# Mutating a nanobody against a tetratricopeptide repeat protein

The target, a tetratricopeptide repeat protein from Lysinibacillus: MKNKAIDTMISGLKEPLTDLEKSSAFIYIGQLYVDLKEYNKASEYFHKGLKIVEHQEFYFSPNFSKIIKIFIKNEELEKATYWLENFKRRIPFDKKFSKTR

The starting nanobody, numbered sequentially rather than by an antibody scheme: QVQLQESGGGLVQAGGSLRLSCAASGRASSIAVVGWFRQAPGKEREFVATIVWSLGLTYYTDSVKGRFTISRDNAKNTVYLQMNSLKPDDTAVYYCAAAVVVRNKVSRPDRYDYWGQGTQVTVSS

Modelled complex:
Amino acid sequence: MKNKAIDTMISGLKEPLTDLEKSSAFIYIGQLYVDLKEYNKASEYFHKGLKIVEHQEFYFSPNFSKIIKIFIKNEELEKATYWLENFKRRIPFDKKFSKTR
Amino acid sequence: QVQLQESGGGLVQAGGSLRLSCAASGRASSIAVVGWFRQAPGKEREFVATIVWSLGLTYYTDSVKGRFTISRDNAKNTVYLQMNSLKPDDTAVYYCAAAVVVRNKVSRPDRYDYWGQGTQVTVSS
Repeated sequence: MKNKAIDTMISGLKEPLTDLEKSSAFIYIGQLYVDLKEYNKASEYFHKGLKIVEHQEFYFSPNFSKIIKIFIKNEELEKATYWLENFKRRIPFDKKFSKTR
Repeated sequence: QVQLQESGGGLVQAGGSLRLSCAASGRASSIAVVGWFRQAPGKEREFVATIVWSLGLTYYTDSVKGRFTISRDNAKNTVYLQMNSLKPDDTAVYYCAAAVVVRNKVSRPDRYDYWGQGTQVTVSS
């Protein structure tokens, strides 16, 4: 079931999408890999999704703390630190980023 | 150079608690990560916990999750390891270690640049 959802999402990435739409799709695929307990793949998709929009404005999501926890679970503390610092720099735009842990 | 000094070790009954301290001196402001390792006689040094200094991010080995808490006090340049629900298997010399950059794979001792001399923790039945 979730592998079919992943395959469908990957096929949808061939469509013309905005950067925000591509990022959201990658993050959703990452969440499906978390559900499958494939944490290395989850981390890969989360990082790719965030890299696409790294220099753009976007609103806070509760999912960002979950993403950081996956990086930490994988012993990817450099990656966790990188993205947590990125999120903290966005507090002037959306103060909810102060909640990312 | 950074110097690390552990304290707080001792003898405690199973189920008890201890708090270890790791005081940093010298160029302590250069520290990015502090970790705790332990070594029982005849065994390899094993990872216990780590904390990223600037952000307070923590990571623990599975066998201590829920029982041990790593924390920091920036004003004192000190990291603590609060050890609760101690078991005889926790008996070891405990070492603090520090790195000047955040690295992946922080459970490996080769990720750390500076080491303390260790403090003995003994948990009796």

All structures and binding effects here are computed, not measured, and may be mistaken.

## S54→N, L57→K, Y59→Q and S107→G

What do these mutations do together? They are expected to hurt binding, so the starting design remains the template. In it, the binder's L57 rests on the target's A80 and L84, S54 grazes target E85, and both Y59 and S107 hydrogen-bond to target E75. The variant cannot be placed reliably, and no single mutation can be blamed.

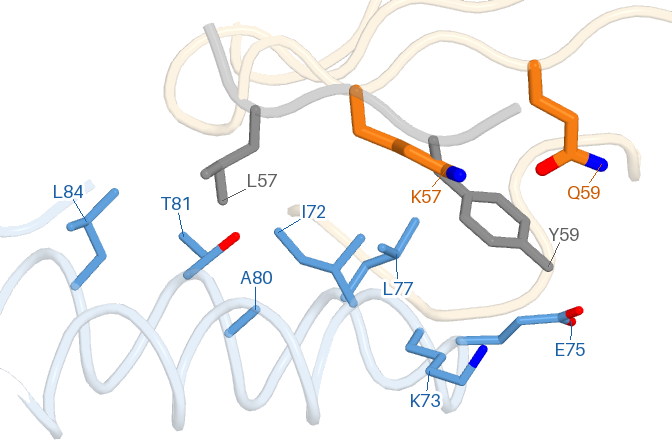
L57→K and Y59→Q, old side chains gray and new ones orange, with target residues including E75, A80 and L84 in blue. Each close-up shows one of several predicted models, with close polar atoms joined by dashes; only those that persist from model to model count as bonds in the text.

## L55→D and K105→G

How does an aspartate in CDR2 fare alongside a glycine in CDR3? The pair is predicted to diminish binding and is dropped. The template's L55 lies against target T81, L84, E85 and K88, while K105 bonds backbone to backbone with target E75. The variant's pose is uncertain, but aspartate plausibly suits neither greasy L84 nor acidic E85.

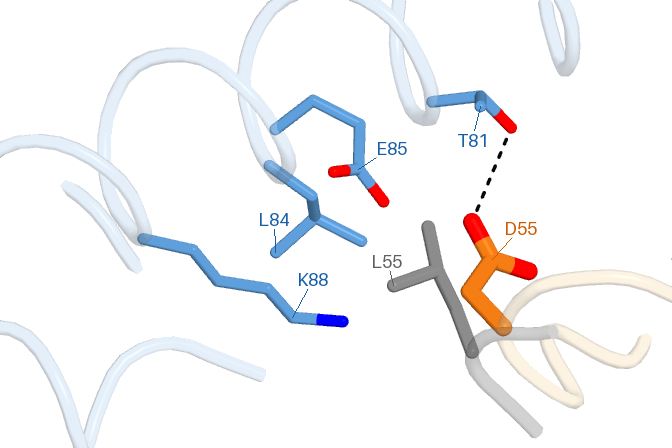
L55→D beside target T81, L84, E85 and K88.

## L55→M and L57→T

What if both leucines are replaced? Predicted binding is about the same, and the template stays. M55 keeps target L84 and E85 but loses T81 and K88, while T57 trades target A80 and L84 for I72. These positions seem to tolerate some other uncharged side chains.

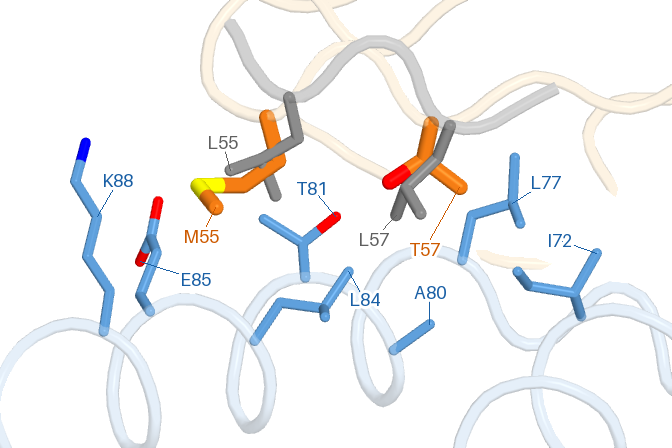
L55→M and L57→T with target I72, A80, L84 and E85.

## V101→R and N104→Y

What comes of these larger CDR3 side chains? They are expected to help, and the variant becomes the template. N104 touches target E76 and hydrogen-bonds to the backbone of L77 and E78; Y104 instead leans on E76 and E78. Elsewhere, K105 gains contact with target E75 and Y59 loses target I72. Position 101 has no stable contact either way, though the credit cannot be divided.

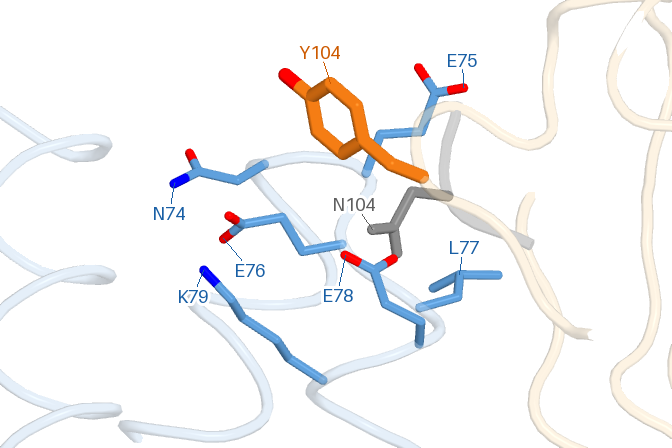
N104→Y beside target E76, L77 and E78.

## V106→P

How does proline fare at 106? It is predicted to boost binding and joins the template. Valine's backbone hydrogen bond to target E75 disappears, but proline nestles against both E75 and L77. L57 also reaches target I72, and Y104 adds contact with target E75 and a backbone bond to E78. The ring may hold CDR3 in a fitting shape.

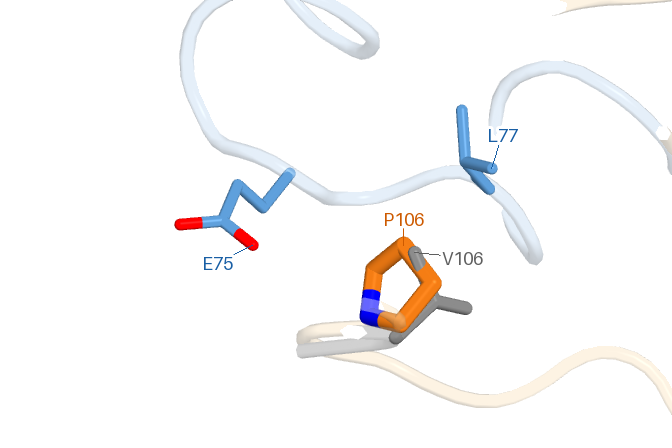
V106→P with target E75 and L77.

## L57→Y, Y59→K, K105→A and S107→R

What happens when both loops change around target E75? This variant is expected to hurt binding badly and is discarded. Y57 hydrogen-bonds to E75 and K59 forms a salt bridge with it, but positions 105 and 107 lose their bonds to that glutamate. The pose shifts, taking position 57 off target A80 and L84, and L55 off target T81, L84 and E85. A new charge pair apparently cannot make up for these losses.

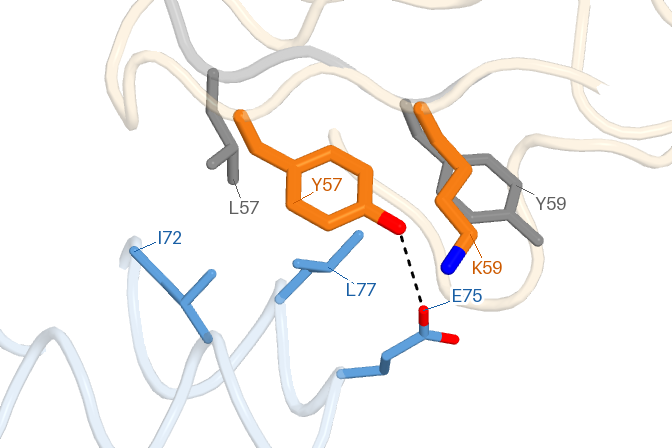
L57→Y and Y59→K near target I72, E75 and L77, with the old binder laid onto the new pose.

## V52→H

What does histidine do at 52? The mutation is expected to help and is carried forward. Valine touches target L77, whereas histidine meets target T81 and hydrogen-bonds to it. Its longer, polar side chain probably suits the threonine hydroxyl. The binder's V33 and L55 also gain contact with target L77 and K88, respectively.

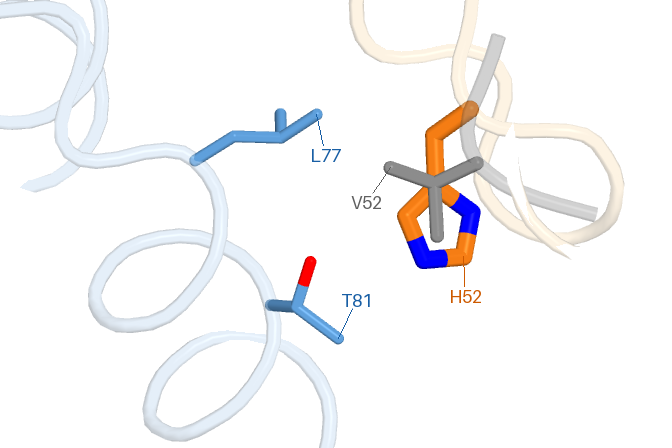
V52→H with target L77 and T81.

## H52→V, R101→V, Y104→D and P106→F

What if valine returns at 52 and 101 while 104 and 106 change too? Binding is predicted to diminish, so the template stands. V52 touches target L77 and T81 without histidine's hydrogen bond. D104 bonds to the backbone of target L77 and E78 but brings negative charge near E78. F106 keeps proline's partners and adds a backbone bond to target E75. This variant alone cannot separate the effects.

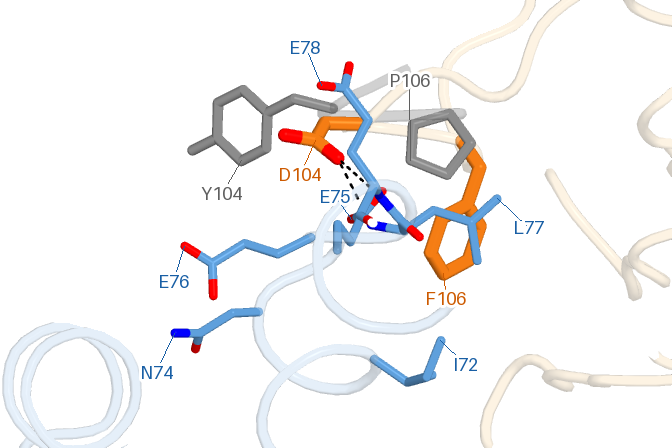
Y104→D and P106→F along target E75, E76, L77 and E78.

## S107→A

What follows from removing this serine's hydroxyl? The change is expected to hurt severely, and serine stays. S107 hydrogen-bonds to target E75 through both side chain and backbone, while alanine only brushes it. A small donor facing the carboxylate appears to anchor the loop.

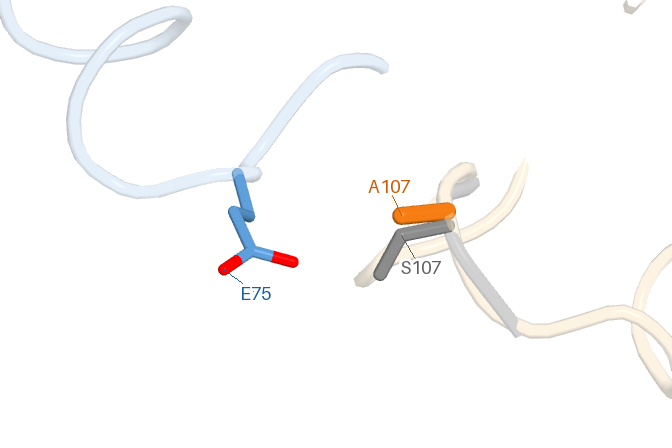
S107→A beside target E75.

## L57→Y, Y59→V, P106→W and S107→Y

How does redistributing aromatic rings play out? It is predicted to diminish binding sharply and is not kept. In the template, L57 covers target I72, L77, A80 and L84, while Y59, P106 and S107 gather around target E75. No dependable pose emerges for the variant; crowding and loss of the serine's bonds are possible causes.

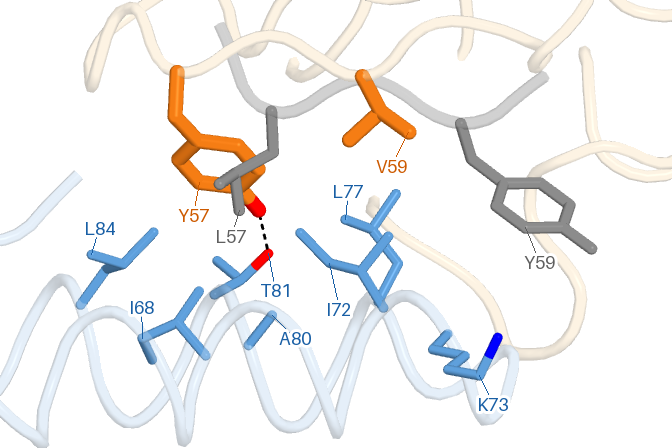
L57→Y and Y59→V with target I72, L77, A80 and L84.

## Y104→D and P106→F

What does this pair do with H52 and R101 in place? Expected binding hardly moves, and the template is unchanged. D104 again bonds to the backbone of target L77 and E78, close to E78's like charge, and F106 meets target E75 and L77. The earlier loss with this pair therefore seems to come from H52→V, R101→V or both.

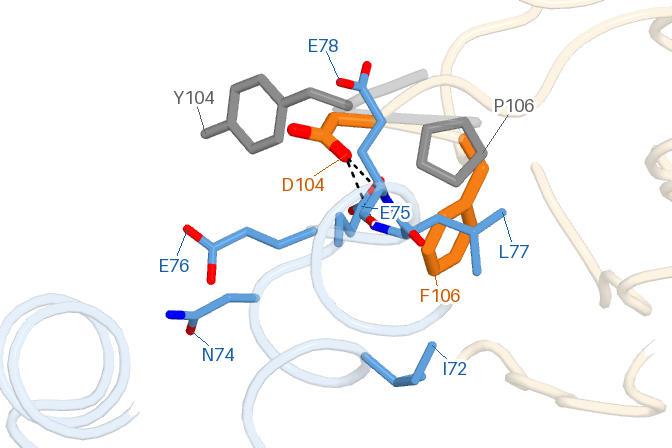
Y104→D and P106→F beside target E75 through E78.

## A99→T

Does threonine at 99 make a difference? Essentially none is predicted, and the template keeps alanine. Neither residue holds a lasting contact with the target.

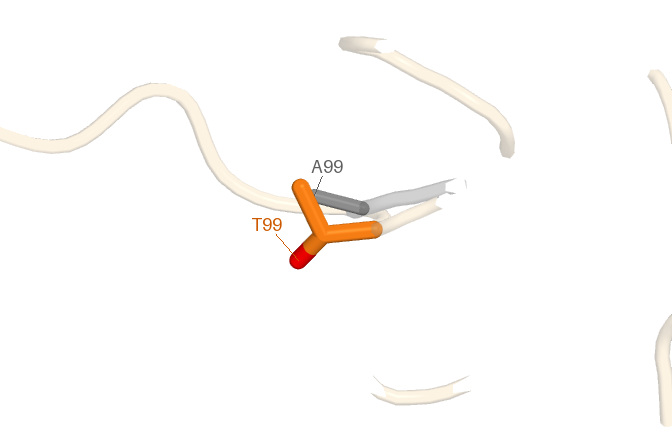
A99→T, with no target residue near enough to draw.

## P106→F

How does phenylalanine fare on its own? It is expected to hurt greatly, so proline remains. P106 sits against target E75 and L77, whereas the variant has no trustworthy placement. Since F106 is tolerated alongside D104, its effect seems to depend on that neighbor; perhaps the loop cannot fit large rings at both positions.

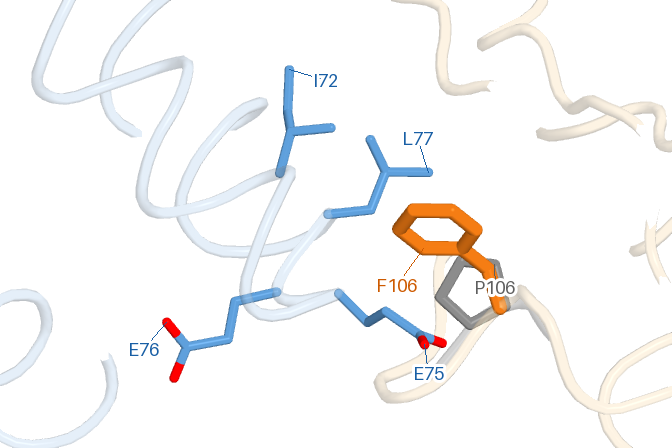
P106→F near target I72, E75, E76 and L77.

## W53→L, A99→T, Y104→N and R108→E

What if asparagine returns to 104 along with mutations outside the contact surface? The combination is predicted to boost binding and becomes the template. N104 gives up tyrosine's contact with target E75 but hydrogen-bonds to the backbone of L77 and E78, which a neutral amide can do without charge repulsion. Positions 53, 99 and 108 have no stable contacts before or after. V33 and L57 lose target L77, and V102 loses target E78, so the contacts explain the gain only partly, and no mutation earns sole credit.

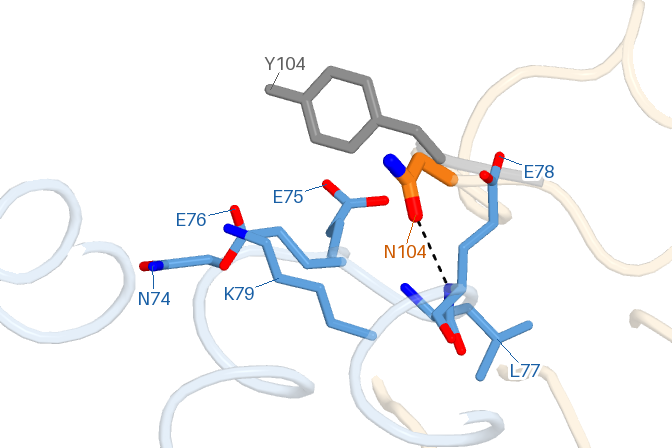
Y104→N with target E76, L77 and E78.

## H52→S, V102→K, K105→T and P106→N

How do these polar replacements fare? They are expected to hurt heavily and are set aside. The template's H52 touches target T81, V102 and P106 cover target L77, and K105 bonds to target E75's backbone. The variant's pose is unresolved, but stripping L77 of nonpolar partners could contribute.

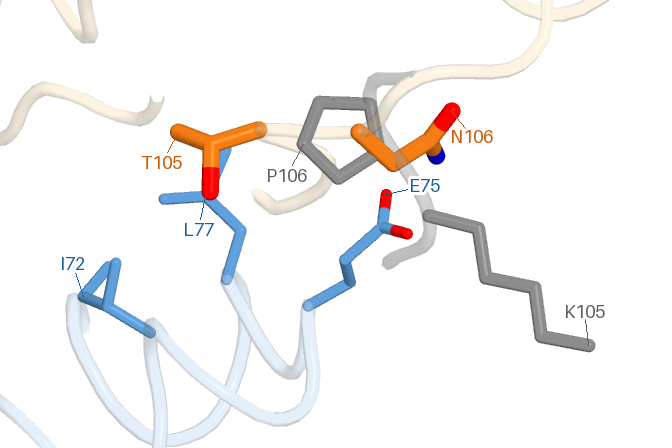
K105→T and P106→N near target I72, E75 and L77, with the variant laid onto the earlier design's pose.

## V102→N and N104→Y

What does tyrosine at 104 do when paired with asparagine at 102? Binding is predicted to diminish steeply, and the template holds. No reliable pose shows what replaces V102's contact with target L77 or N104's bonds to the target backbone. Earlier templates carry Y104, which casts suspicion on the polar residue at 102, though it is not tested alone.

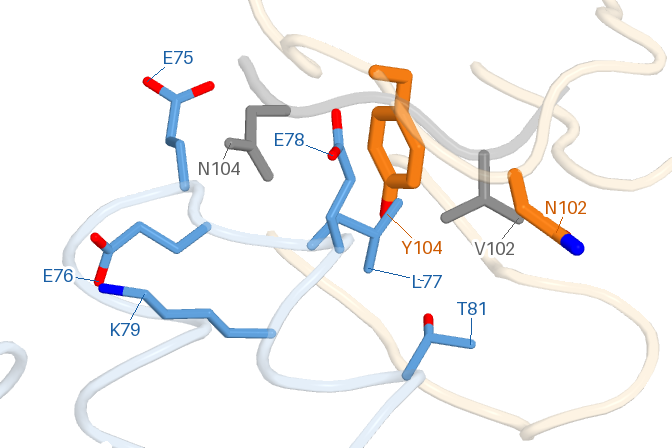
N104→Y and V102→N near target E76, L77 and E78, with the variant overlaid on the earlier design's pose.

## K105→G

What happens when 105 loses its side chain? This is expected to hurt a great deal, and lysine is retained. Glycine keeps the backbone bond to target E75, and V102 even gains target E78, so the contacts do not explain the loss. Glycine may leave the loop too flexible.

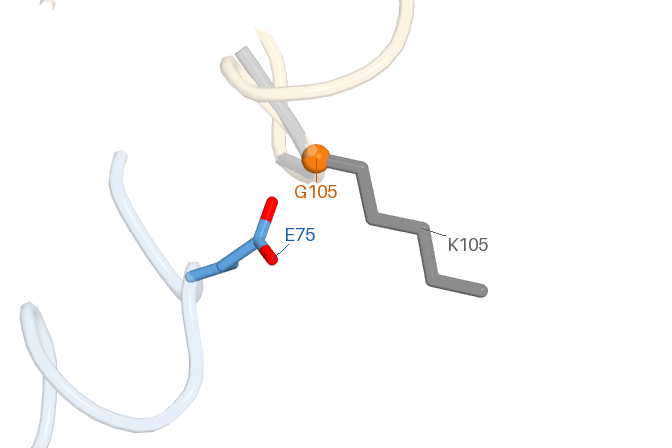
K105→G beside target E75.

## The resulting design

The best design carries V52→H, W53→L, A99→T, V101→R, V106→P and R108→E. It is predicted to bind far better than the start, with a confidently modelled interface.

Its sequence: QVQLQESGGGLVQAGGSLRLSCAASGRASSIAVVGWFRQAPGKEREFVATIHLSLGLTYYTDSVKGRFTISRDNAKNTVYLQMNSLKPDDTAVYYCAATVRVRNKPSEPDRYDYWGQGTQVTVSS

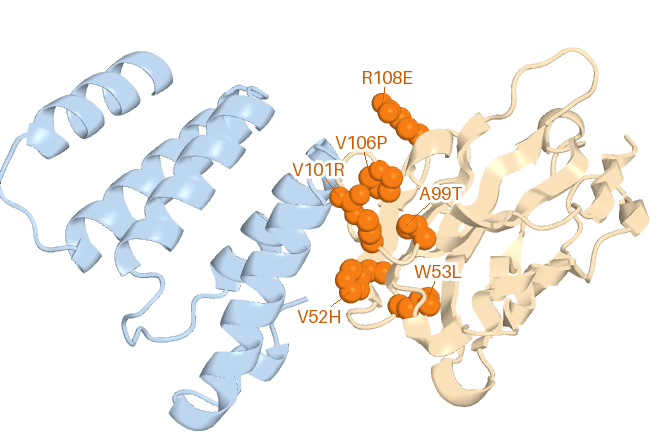
The final complex, target pale blue and binder pale orange, with side chains that differ from the start as orange spheres.

## What this target wants

The predictions favor a CDR3 that grips the target from E75 to E78. That means serine at 107 to hydrogen-bond to E75, proline at 106 and a nonpolar residue such as valine at 102 against L77, and lysine kept at 105. Asparagine at 104 suits the target's backbone, though tyrosine or aspartate can serve in some settings.

In CDR2, they favor histidine at 52 beside target T81, uncharged side chains such as leucine at 55 and 57 on the helical surface around target L84, and tyrosine retained at 59 against target I72 and E75.

They argue against alanine at 107, glycine at 105, and phenylalanine at 106 alongside Y104. Less certainly, because the evidence comes from combined mutations, they also disfavor charges at 55, 57 and 59 and polar residues at 102.